Mutational analysis of a nanobody against an alligator SCAN box protein

The target is a SCAN box domain-containing protein from Alligator mississippiensis.

Target sequence: MPKMMKDDDPEAYIEAFERHALRTGLPQDYWASQLGALVVGKVQAAYRAVPRDEARNYERVKQTILYRLEISPDHYRHLFRDRKGPDERRPWVLLQLLRDLLDK

Starting nanobody, numbered sequentially along the chain: QVQLVESGGGLVQPGGRLRLSCAASGFTFSPAVMQWYRQSPGTERELVAAISIGNGRTDYGDSVKGRFTISRDNAKTTVYLEMNSLKPEDTATYYCSANAGSNQYWGRGTQVTVSS

This is the structural model for those sequences.
Amino acid sequence: MPKMMKDDDPEAYIEAFERHALRTGLPQDYWASQLGALVVGKVQAAYRAVPRDEARNYERVKQTILYRLEISPDHYRHLFRDRKGPDERRPWVLLQLLRDLLDK
Amino acid sequence: QVQLVESGGGLVQPGGRLRLSCAASGFTFSPAVMQWYRQSPGTERELVAAISIGNGRTDYGDSVKGRFTISRDNAKTTVYLEMNSLKPEDTATYYCSANAGSNQYWGRGTQVTVSS
């Protein structure tokens, strides 16, 4: 699996990673760390922001990365403007957003 | 001791269906990635299907996509390959493979023959 390029679409890259992991037989408990070794830039920063006790759970790592990347300056301004943020039926996603905003 | 035991192979006519089973033991099942491979004499072994046991994600080889379905039963530590619309070119020995920890394990294979 080639290392992520700066211009790669993160969601498309992650999908390609999952196919690669399935085809090569990478055990699921290695997916989080292997993805972390391949990502760069702000995707890498999002990966490293995942709490250490959650960093081995691939599904949580993936969701945190994609969520943080949707918090771009333009996306963040859109959230405030509409006042309807992320899906309210997924409160753990909202909790991650608040924790990320407060960690600064 | 790791064991992978395939079953369900046999002779079937074109357009027919078969279900292969791979009973697994001797390793932690939930983090494993399980795969089906096949090989015909004189050819390279080819990936047929893969499943991540923990999250249920699947992938398929291009030649079987839409015709084959991989699934798991965690209570029985078993992986299945449901094969529909079988063609003569699906004739091969089918092998179950498991990747767990740092090791890869193989079954002995089961023969599938698709012939009139």

All structures and effects on binding are computed predictions, not measurements.

The first step introduces Ser52→Ala + Gly54→Ser + Arg57→Leu, and the predicted verdict is an improved binder. Arg57 formed salt bridges with target Glu18 and Glu59 but lay near the like-charged Lys62. Leu57 instead packs against target Glu18, Leu22 and Trp31, a partly hydrophobic patch that plausibly suits it. Ala52 keeps its contact with target Trp31, while Ser54 and the unchanged Asn55 gain hydrogen bonds to target Gln28. All three CDR2 mutations are carried forward.

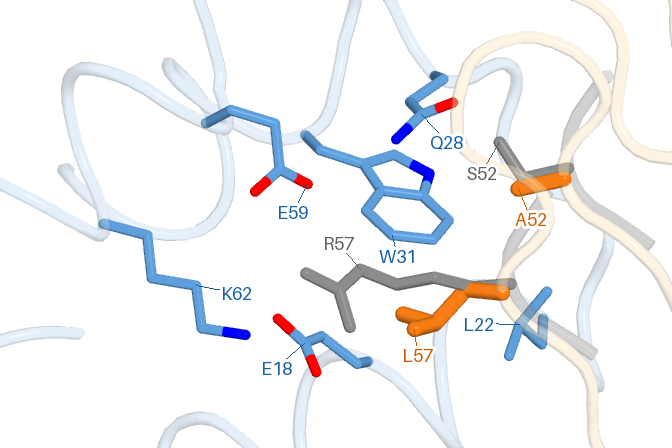
Arg57→Leu and Ser52→Ala near target Glu18, Leu22, Gln28 and Trp31, with old side chains gray, new ones orange and target residues blue. Each close-up shows one of several predicted models, with close polar atoms joined by dashes; a bond that most other predictions lack is treated as absent in the text.

If the binder undergoes Gln35→Arg + Ala50→Tyr + Asn99→His, its complex is predicted to form much less readily. No reliable pose emerges. Gln35 hydrogen-bonded to the backbone of target Leu22 and Arg23, Ala50 touched Leu22, and Asn99 lay against Gly25 and Pro27. Larger side chains may crowd this surface, and Arg35 would bring positive charge near target Arg23.

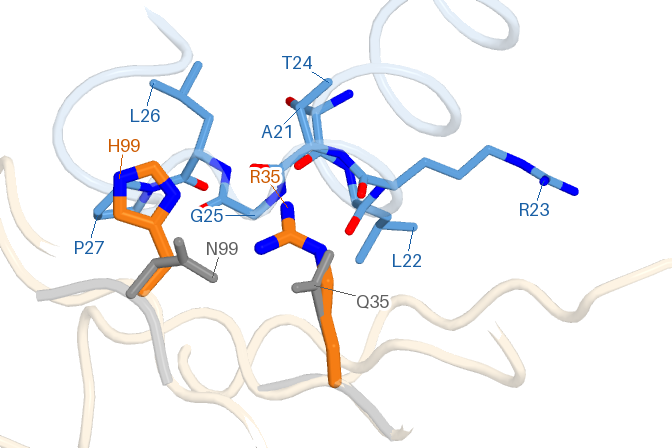
Gln35→Arg and Asn99→His overlaid on the earlier pose, beside target residues Ala21 to Pro27.

For predicted binding, Pro31→Gln + Val33→Asp + Asn99→Gln is very harmful. The model cannot place this variant with confidence. Val33 rested on target Leu22 and the Gly25–Pro27 loop, where burying a carboxylate is probably costly, although the other two mutations may contribute.

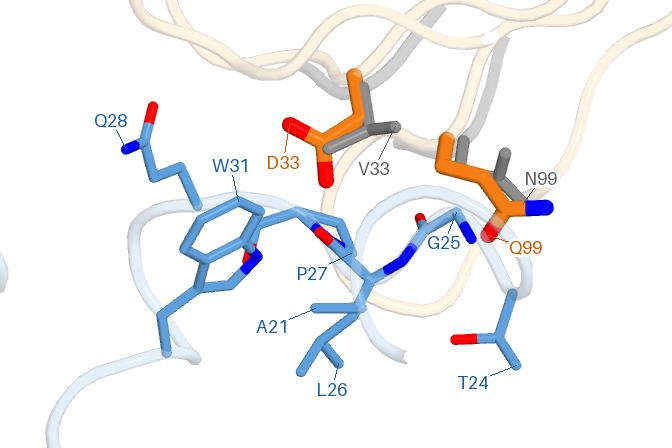
Val33→Asp and Asn99→Gln on the earlier pose, near target Gly25, Leu26, Pro27 and Trp31.

One would expect the Pro31→Asn + Ile51→Ser + Asn99→Met variant to bind more tightly than the best design so far. Asn31 keeps proline's backbone hydrogen bond with target Gln28 and adds bonds to the backbone of Gln28 and Asp29 and to the Asp29 side chain. Its small amide appears well matched to these polar groups. Ser51, like isoleucine, only grazes target Leu22, and Met99 contacts target Pro27 but no longer Gly25. Binder Val33 exchanges target Leu26 and Pro27 for Trp31, and a hydrogen bond to target Gln28 passes from Asn55 to the backbone of Ile53. The three mutations are retained.

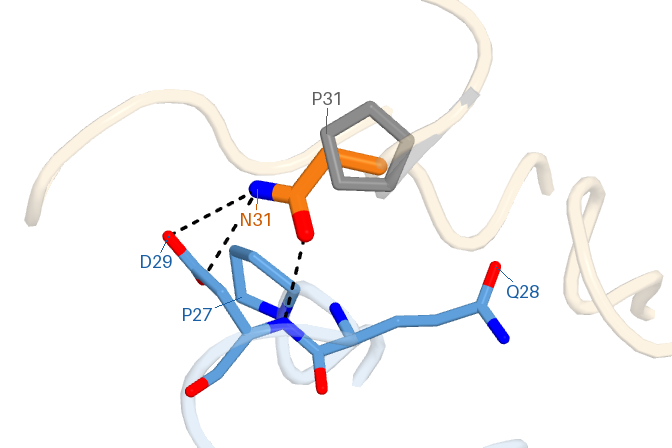
Pro31→Asn beside target Pro27, Gln28 and Asp29.

Comparing Ser51→Ile + Met99→Asn + Gly101→Trp with the best design so far, the predicted advantage lies with the existing design. Asn99 contacts target Gly25 in place of Pro27, while positions 51 and 101 stay marginal. Binder Asn31 loses its bonds to the backbone of target Gln28 and Asp29, and Leu57 loses target Leu22. The cost therefore seems to be indirect.

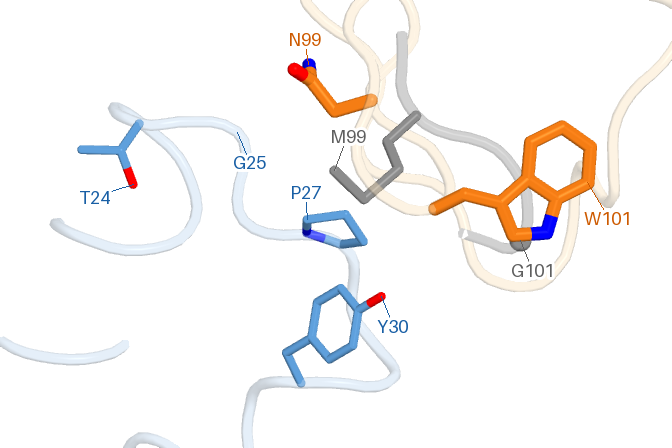
Met99→Asn and Gly101→Trp with target Thr24, Gly25, Pro27 and Tyr30.

For Ala32→Val + Gly101→Trp + Gln104→Thr, the predicted verdict is an impaired binder. Val32 stays at the fringe of target Gln28, and positions 101 and 104 lose their faint contacts with the target. Binder Asn31 again gives up a bond to the target Gln28 backbone, possibly because its branched neighbor disturbs CDR1.

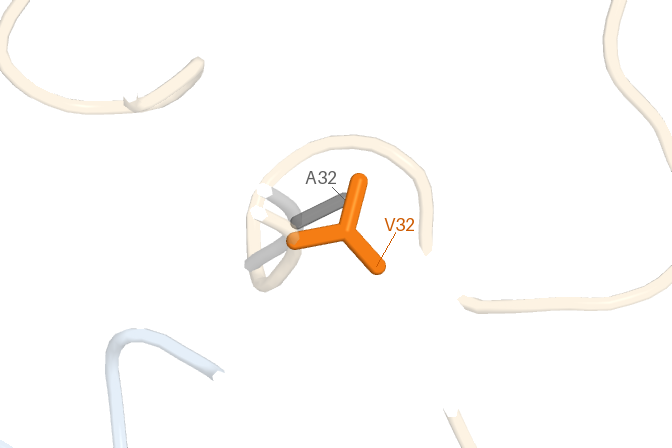
Ala32→Val, with the earlier binder overlaid on the new pose and no target residue close enough to draw.

With Val33→Gln + Ser51→Phe + Ser54→Leu, the complex is expected to form far less readily. No dependable pose is found. Glutamine puts a longer, polar side chain where Val33 met target Leu22, Gly25 and Trp31. The other mutations add bulk to CDR2, where the Ser54 backbone bonded to target Gln28.

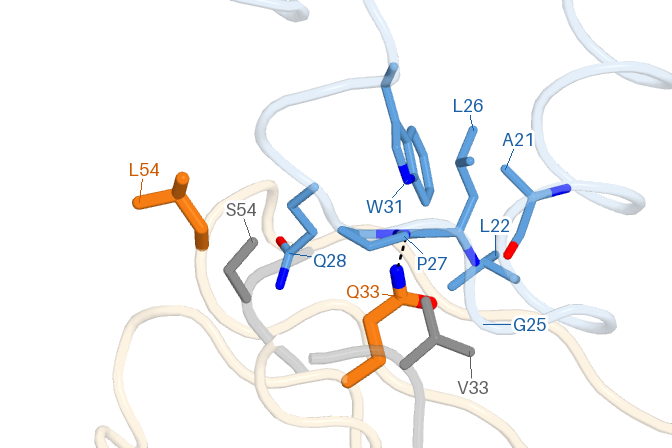
Val33→Gln and Ser54→Leu near target Leu22, Gly25, Gln28 and Trp31.

Ala52→Leu + Asp59→Tyr + Gly101→Tyr is strongly detrimental to predicted binding. The placement of the binder becomes uncertain. Ala52 fitted against target Gln28 and Trp31, where leucine may lack room, and tyrosine cannot make the salt bridges that Asp59 formed with target Arg19 and Arg23. The individual effects are unresolved.

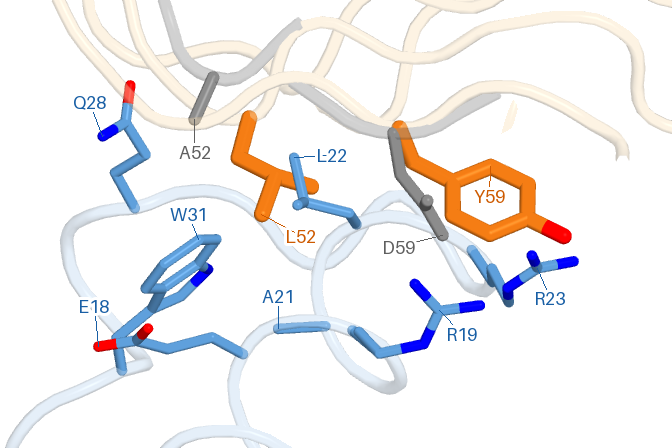
Asp59→Tyr and Ala52→Leu on the earlier pose, with target Arg19, Leu22, Arg23, Gln28 and Trp31.

The Ser51→Phe + Asn55→Tyr + Asp59→Tyr variant is expected to bind much more weakly than the best design so far. It too lacks a reliable pose. Three aromatic rings replace small polar groups, including Asn55, which lay against target Glu59. Crowding or distortion of CDR2 is a possible cause.

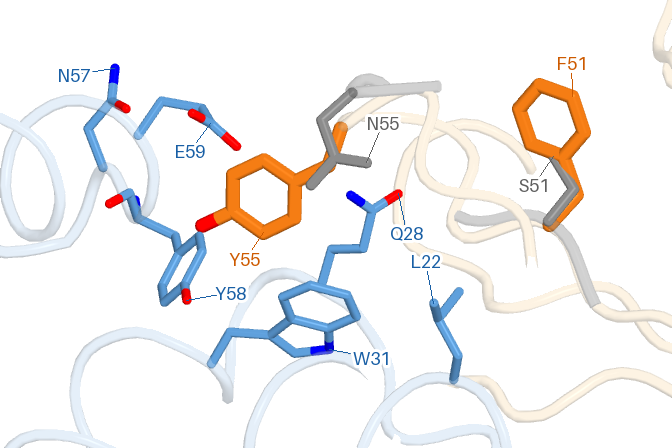
Asn55→Tyr and Ser51→Phe on the earlier pose, near target Leu22, Gln28, Trp31 and Glu59.

Between Ala52→Leu + Asn55→Thr and the best design so far, the prediction heavily favors the existing design. Leu52 keeps target Trp31 but loses Gln28, and Thr55 makes no lasting contact. The binder shifts, gaining contacts with target Arg19 through Leu57 and Thr58, while Asn31 loses three hydrogen bonds to the backbone of target Gln28 and Asp29. Together with the earlier Leu52 variant, this suggests that position 52 has little spare room.

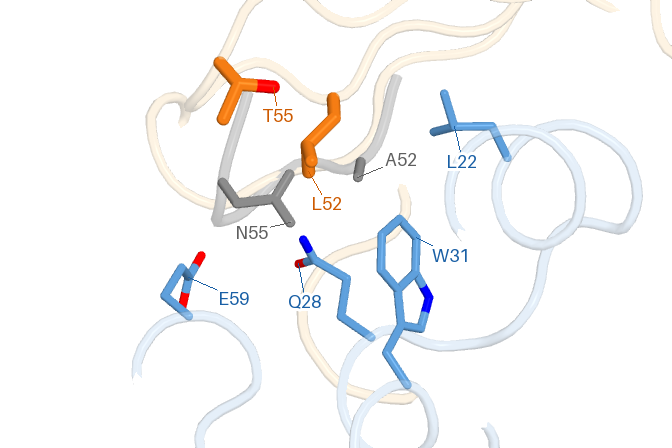
Ala52→Leu and Asn55→Thr with target Leu22, Gln28, Trp31 and Glu59.

For Ser51→Ile + Leu57→Ile + Met99→Asn, the computed verdict is a severely impaired binder. Ile57 touches target Leu22 but not Glu18 or Trp31, and Asn99 again trades target Pro27 for Gly25. Binder Val33 also loses target Trp31, and Asn31 loses bonds to the target backbone. The same reversions at 51 and 99 did less harm alongside Trp101, which suggests that leucine's shape matters at 57.

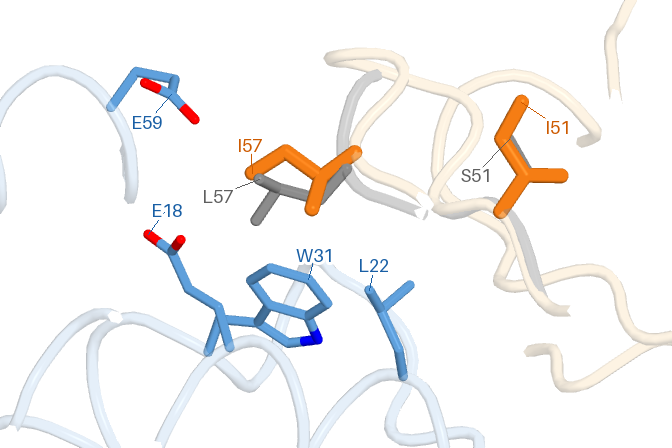
Leu57→Ile and Ser51→Ile, with the earlier binder overlaid on the new pose, near target Glu18, Leu22, Trp31 and Glu59.

If the binder undergoes Ser51→Arg + Gly101→Arg, its complex is predicted to form more readily. Direct contacts do not explain this, since Arg51 only brushes target Leu22 and Arg101 has no stable partner. Binder Asn55 gains backbone and side-chain hydrogen bonds to target Gln28 while Ile53 loses its own, so a rearrangement of CDR2 may be responsible. Both arginines are carried forward.

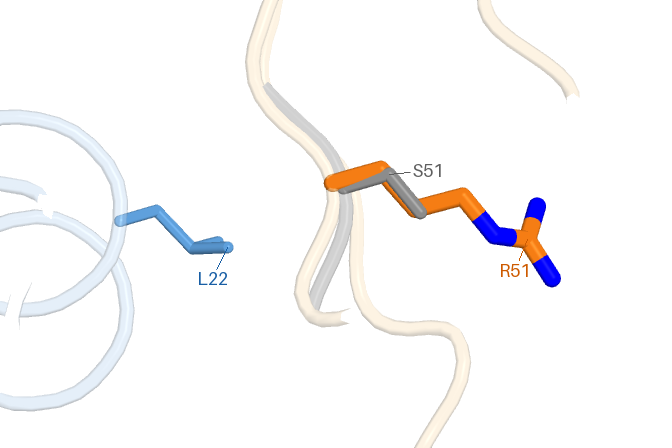
Ser51→Arg near target Leu22.

For predicted binding, Met99→Asn + Arg101→Trp + Ser102→Asp is inconsequential. Asn99 keeps the contact with target Pro27 and hydrogen-bonds to the backbone of Thr24 and Gly25. Asp102 gains a bond to target Tyr30, and position 101 remains free. These polar contacts may only repay the cost of displacing water, and the mutations are not kept.

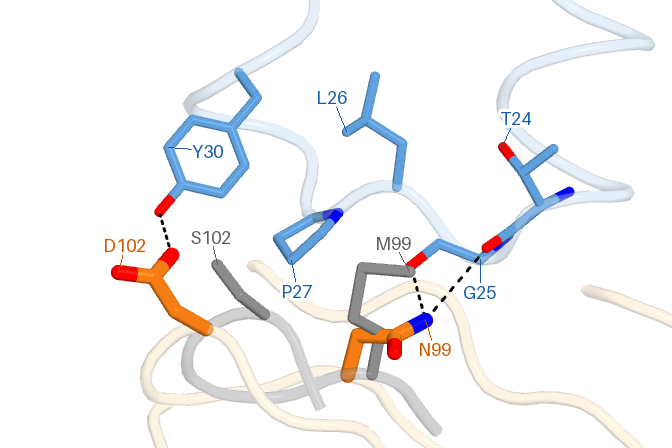
Met99→Asn and Ser102→Asp beside target Thr24 to Pro27 and Tyr30.

One would expect Val33→Leu + Ala52→Ile + Asp59→Glu to bind far more weakly than the best design so far. No convincing pose is obtained. Each mutation preserves the chemistry but enlarges the side chain. Val33 and Ala52 both touched target Trp31, so a tight fit there is the likely obstacle.

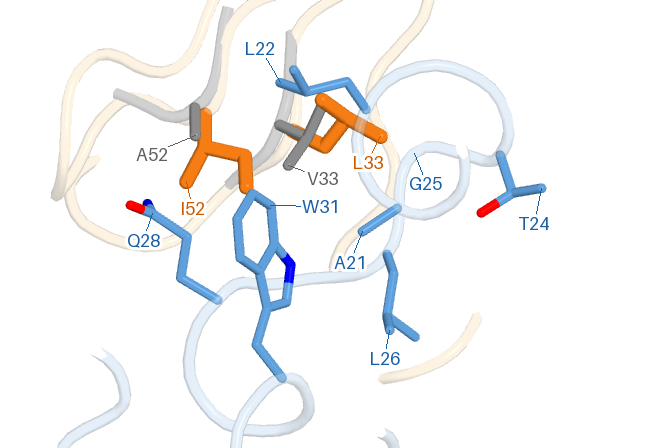
Val33→Leu and Ala52→Ile on the earlier pose, near target Leu22, Gly25, Gln28 and Trp31.

Set against the best design so far, Ser30→Pro + Ala32→Leu + Leu57→Phe is at a large predicted disadvantage. Its pose is unresolved. The backbones of Ser30 and Ala32 both bonded to target Gln28, and proline or a bulkier residue could reshape this stretch. Phenylalanine may also fit poorly among target Glu18, Leu22 and Trp31.

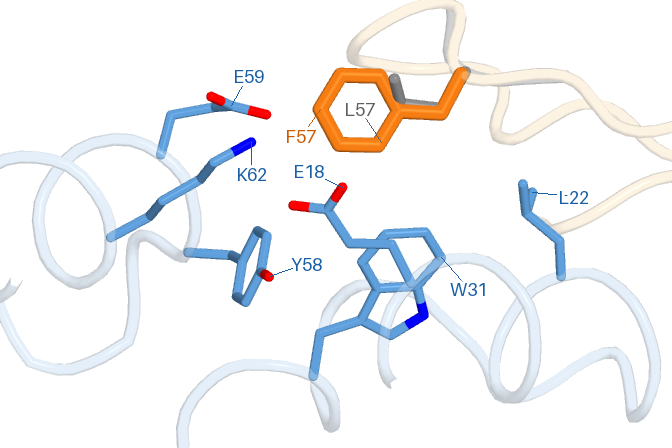
Leu57→Phe near target Glu18, Leu22, Trp31 and Lys62.

For Ala32→Leu + Arg51→Pro, the predicted verdict is a greatly impaired binder. The model again settles on no pose. Neither original side chain made substantial contact with the target, so the damage may be internal. Proline could disrupt the strand entering CDR2, and leucine could displace the CDR1 backbone that holds target Gln28.

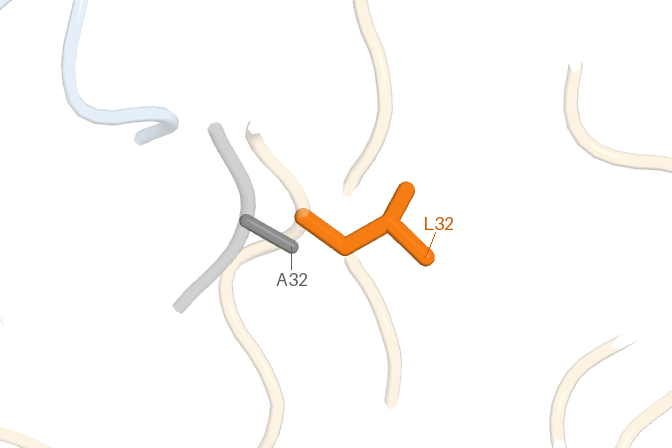
Ala32→Leu on the earlier pose, with no target residue close enough to draw.

With Ser30→Tyr + Arg101→Trp, the complex is expected to form about as readily. Tyr30 preserves the backbone hydrogen bond to target Gln28, and Trp101, like arginine, finds no steady partner. Neither side chain seems important here, and the best design so far is unchanged.

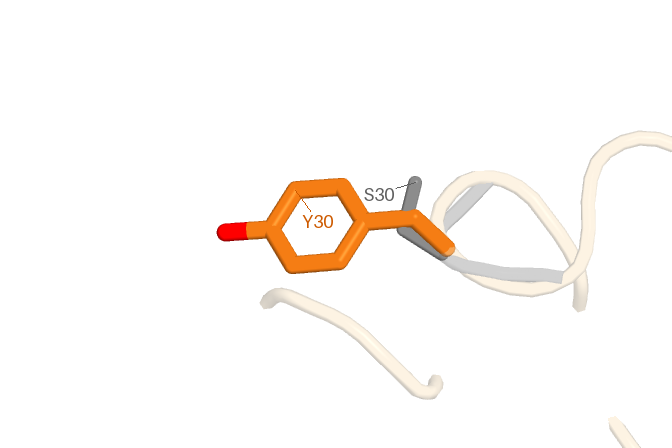
Ser30→Tyr, with the earlier binder overlaid on the new pose and no target residue close enough to draw.

For modelled binding, Val33→Leu + Ile53→Phe + Asp59→Tyr is highly unfavorable. No trustworthy pose results. Ile53 had only slight contact with target Gln28, whereas Val33 was packed against target Leu22, Gly25, Leu26 and Trp31. Every variant replacing this valine has fared badly, although none changes it alone.

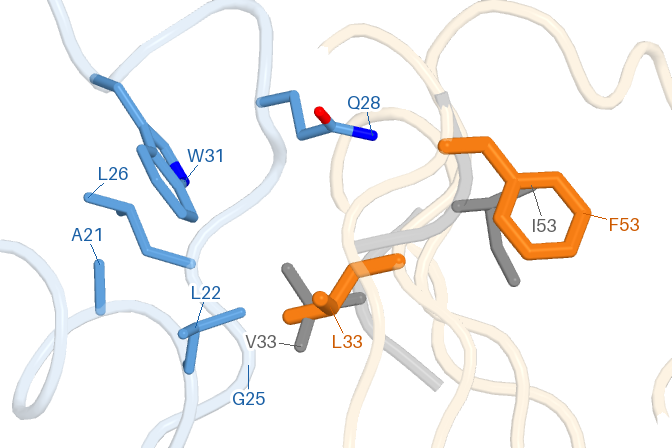
Val33→Leu and Ile53→Phe near target Leu22, Gly25, Leu26, Gln28 and Trp31.

The Ser30→Gly + Ser54→Arg + Asp59→Tyr variant is expected to bind about as tightly as the best design so far. Gly30 and Arg54 keep their backbone bonds to target Gln28, though the serine hydroxyl bond at 54 is lost. Tyr59 replaces the salt bridge to target Arg23 with a hydrogen bond and packs against target Arg19, Leu22 and Arg23. Tyrosine can thus be accommodated, suggesting that the earlier Tyr59 variants suffered mainly from their other mutations. The variant is not adopted.

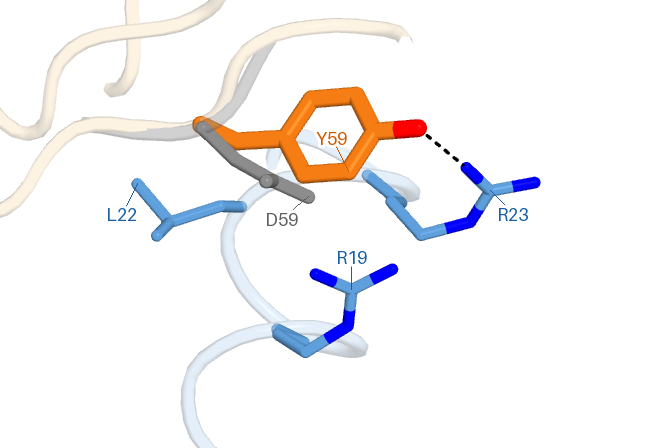
Asp59→Tyr with target Arg19, Leu22 and Arg23.

The best design overall carries Pro31→Asn + Ile51→Arg + Ser52→Ala + Gly54→Ser + Arg57→Leu + Asn99→Met + Gly101→Arg. It has a confidently modelled interface and is predicted to bind far better than the starting nanobody.

Final sequence: QVQLVESGGGLVQPGGRLRLSCAASGFTFSNAVMQWYRQSPGTERELVAARAISNGLTDYGDSVKGRFTISRDNAKTTVYLEMNSLKPEDTATYYCSAMARSNQYWGRGTQVTVSS

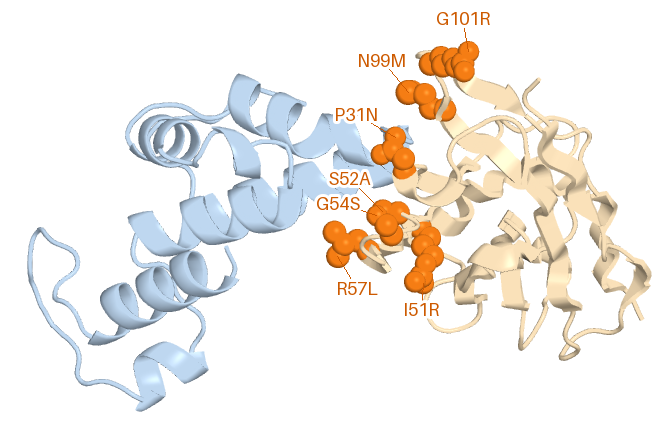
The final complex, with the target pale blue, the binder pale orange and side chains that differ from the start as orange spheres.

The predictions favor a binder that surrounds target Gln28 and Asp29 with hydrogen bonds, using Asn31, Ser54, Asn55 and the CDR1 backbone. Target Leu22 and Trp31 appear to want compact nonpolar partners, supplied by Val33, Ala50, Ala52 and Leu57. Binder Gln35 bonds to the backbone of target Leu22 and Arg23, while Leu47, the Tyr60 backbone and either aspartate or tyrosine at 59 also engage Arg23. Methionine or asparagine at 99 can cover target Pro27, and positions 30 and 101 accept varied side chains. Because the mutations came in groups, the cautions are inferences: avoid added bulk at binder positions 32, 33, 50 and 52, polar residues at 33, isoleucine or phenylalanine at 57, proline at 30 or 51, and changes that loosen the hold of Asn31 on the target backbone.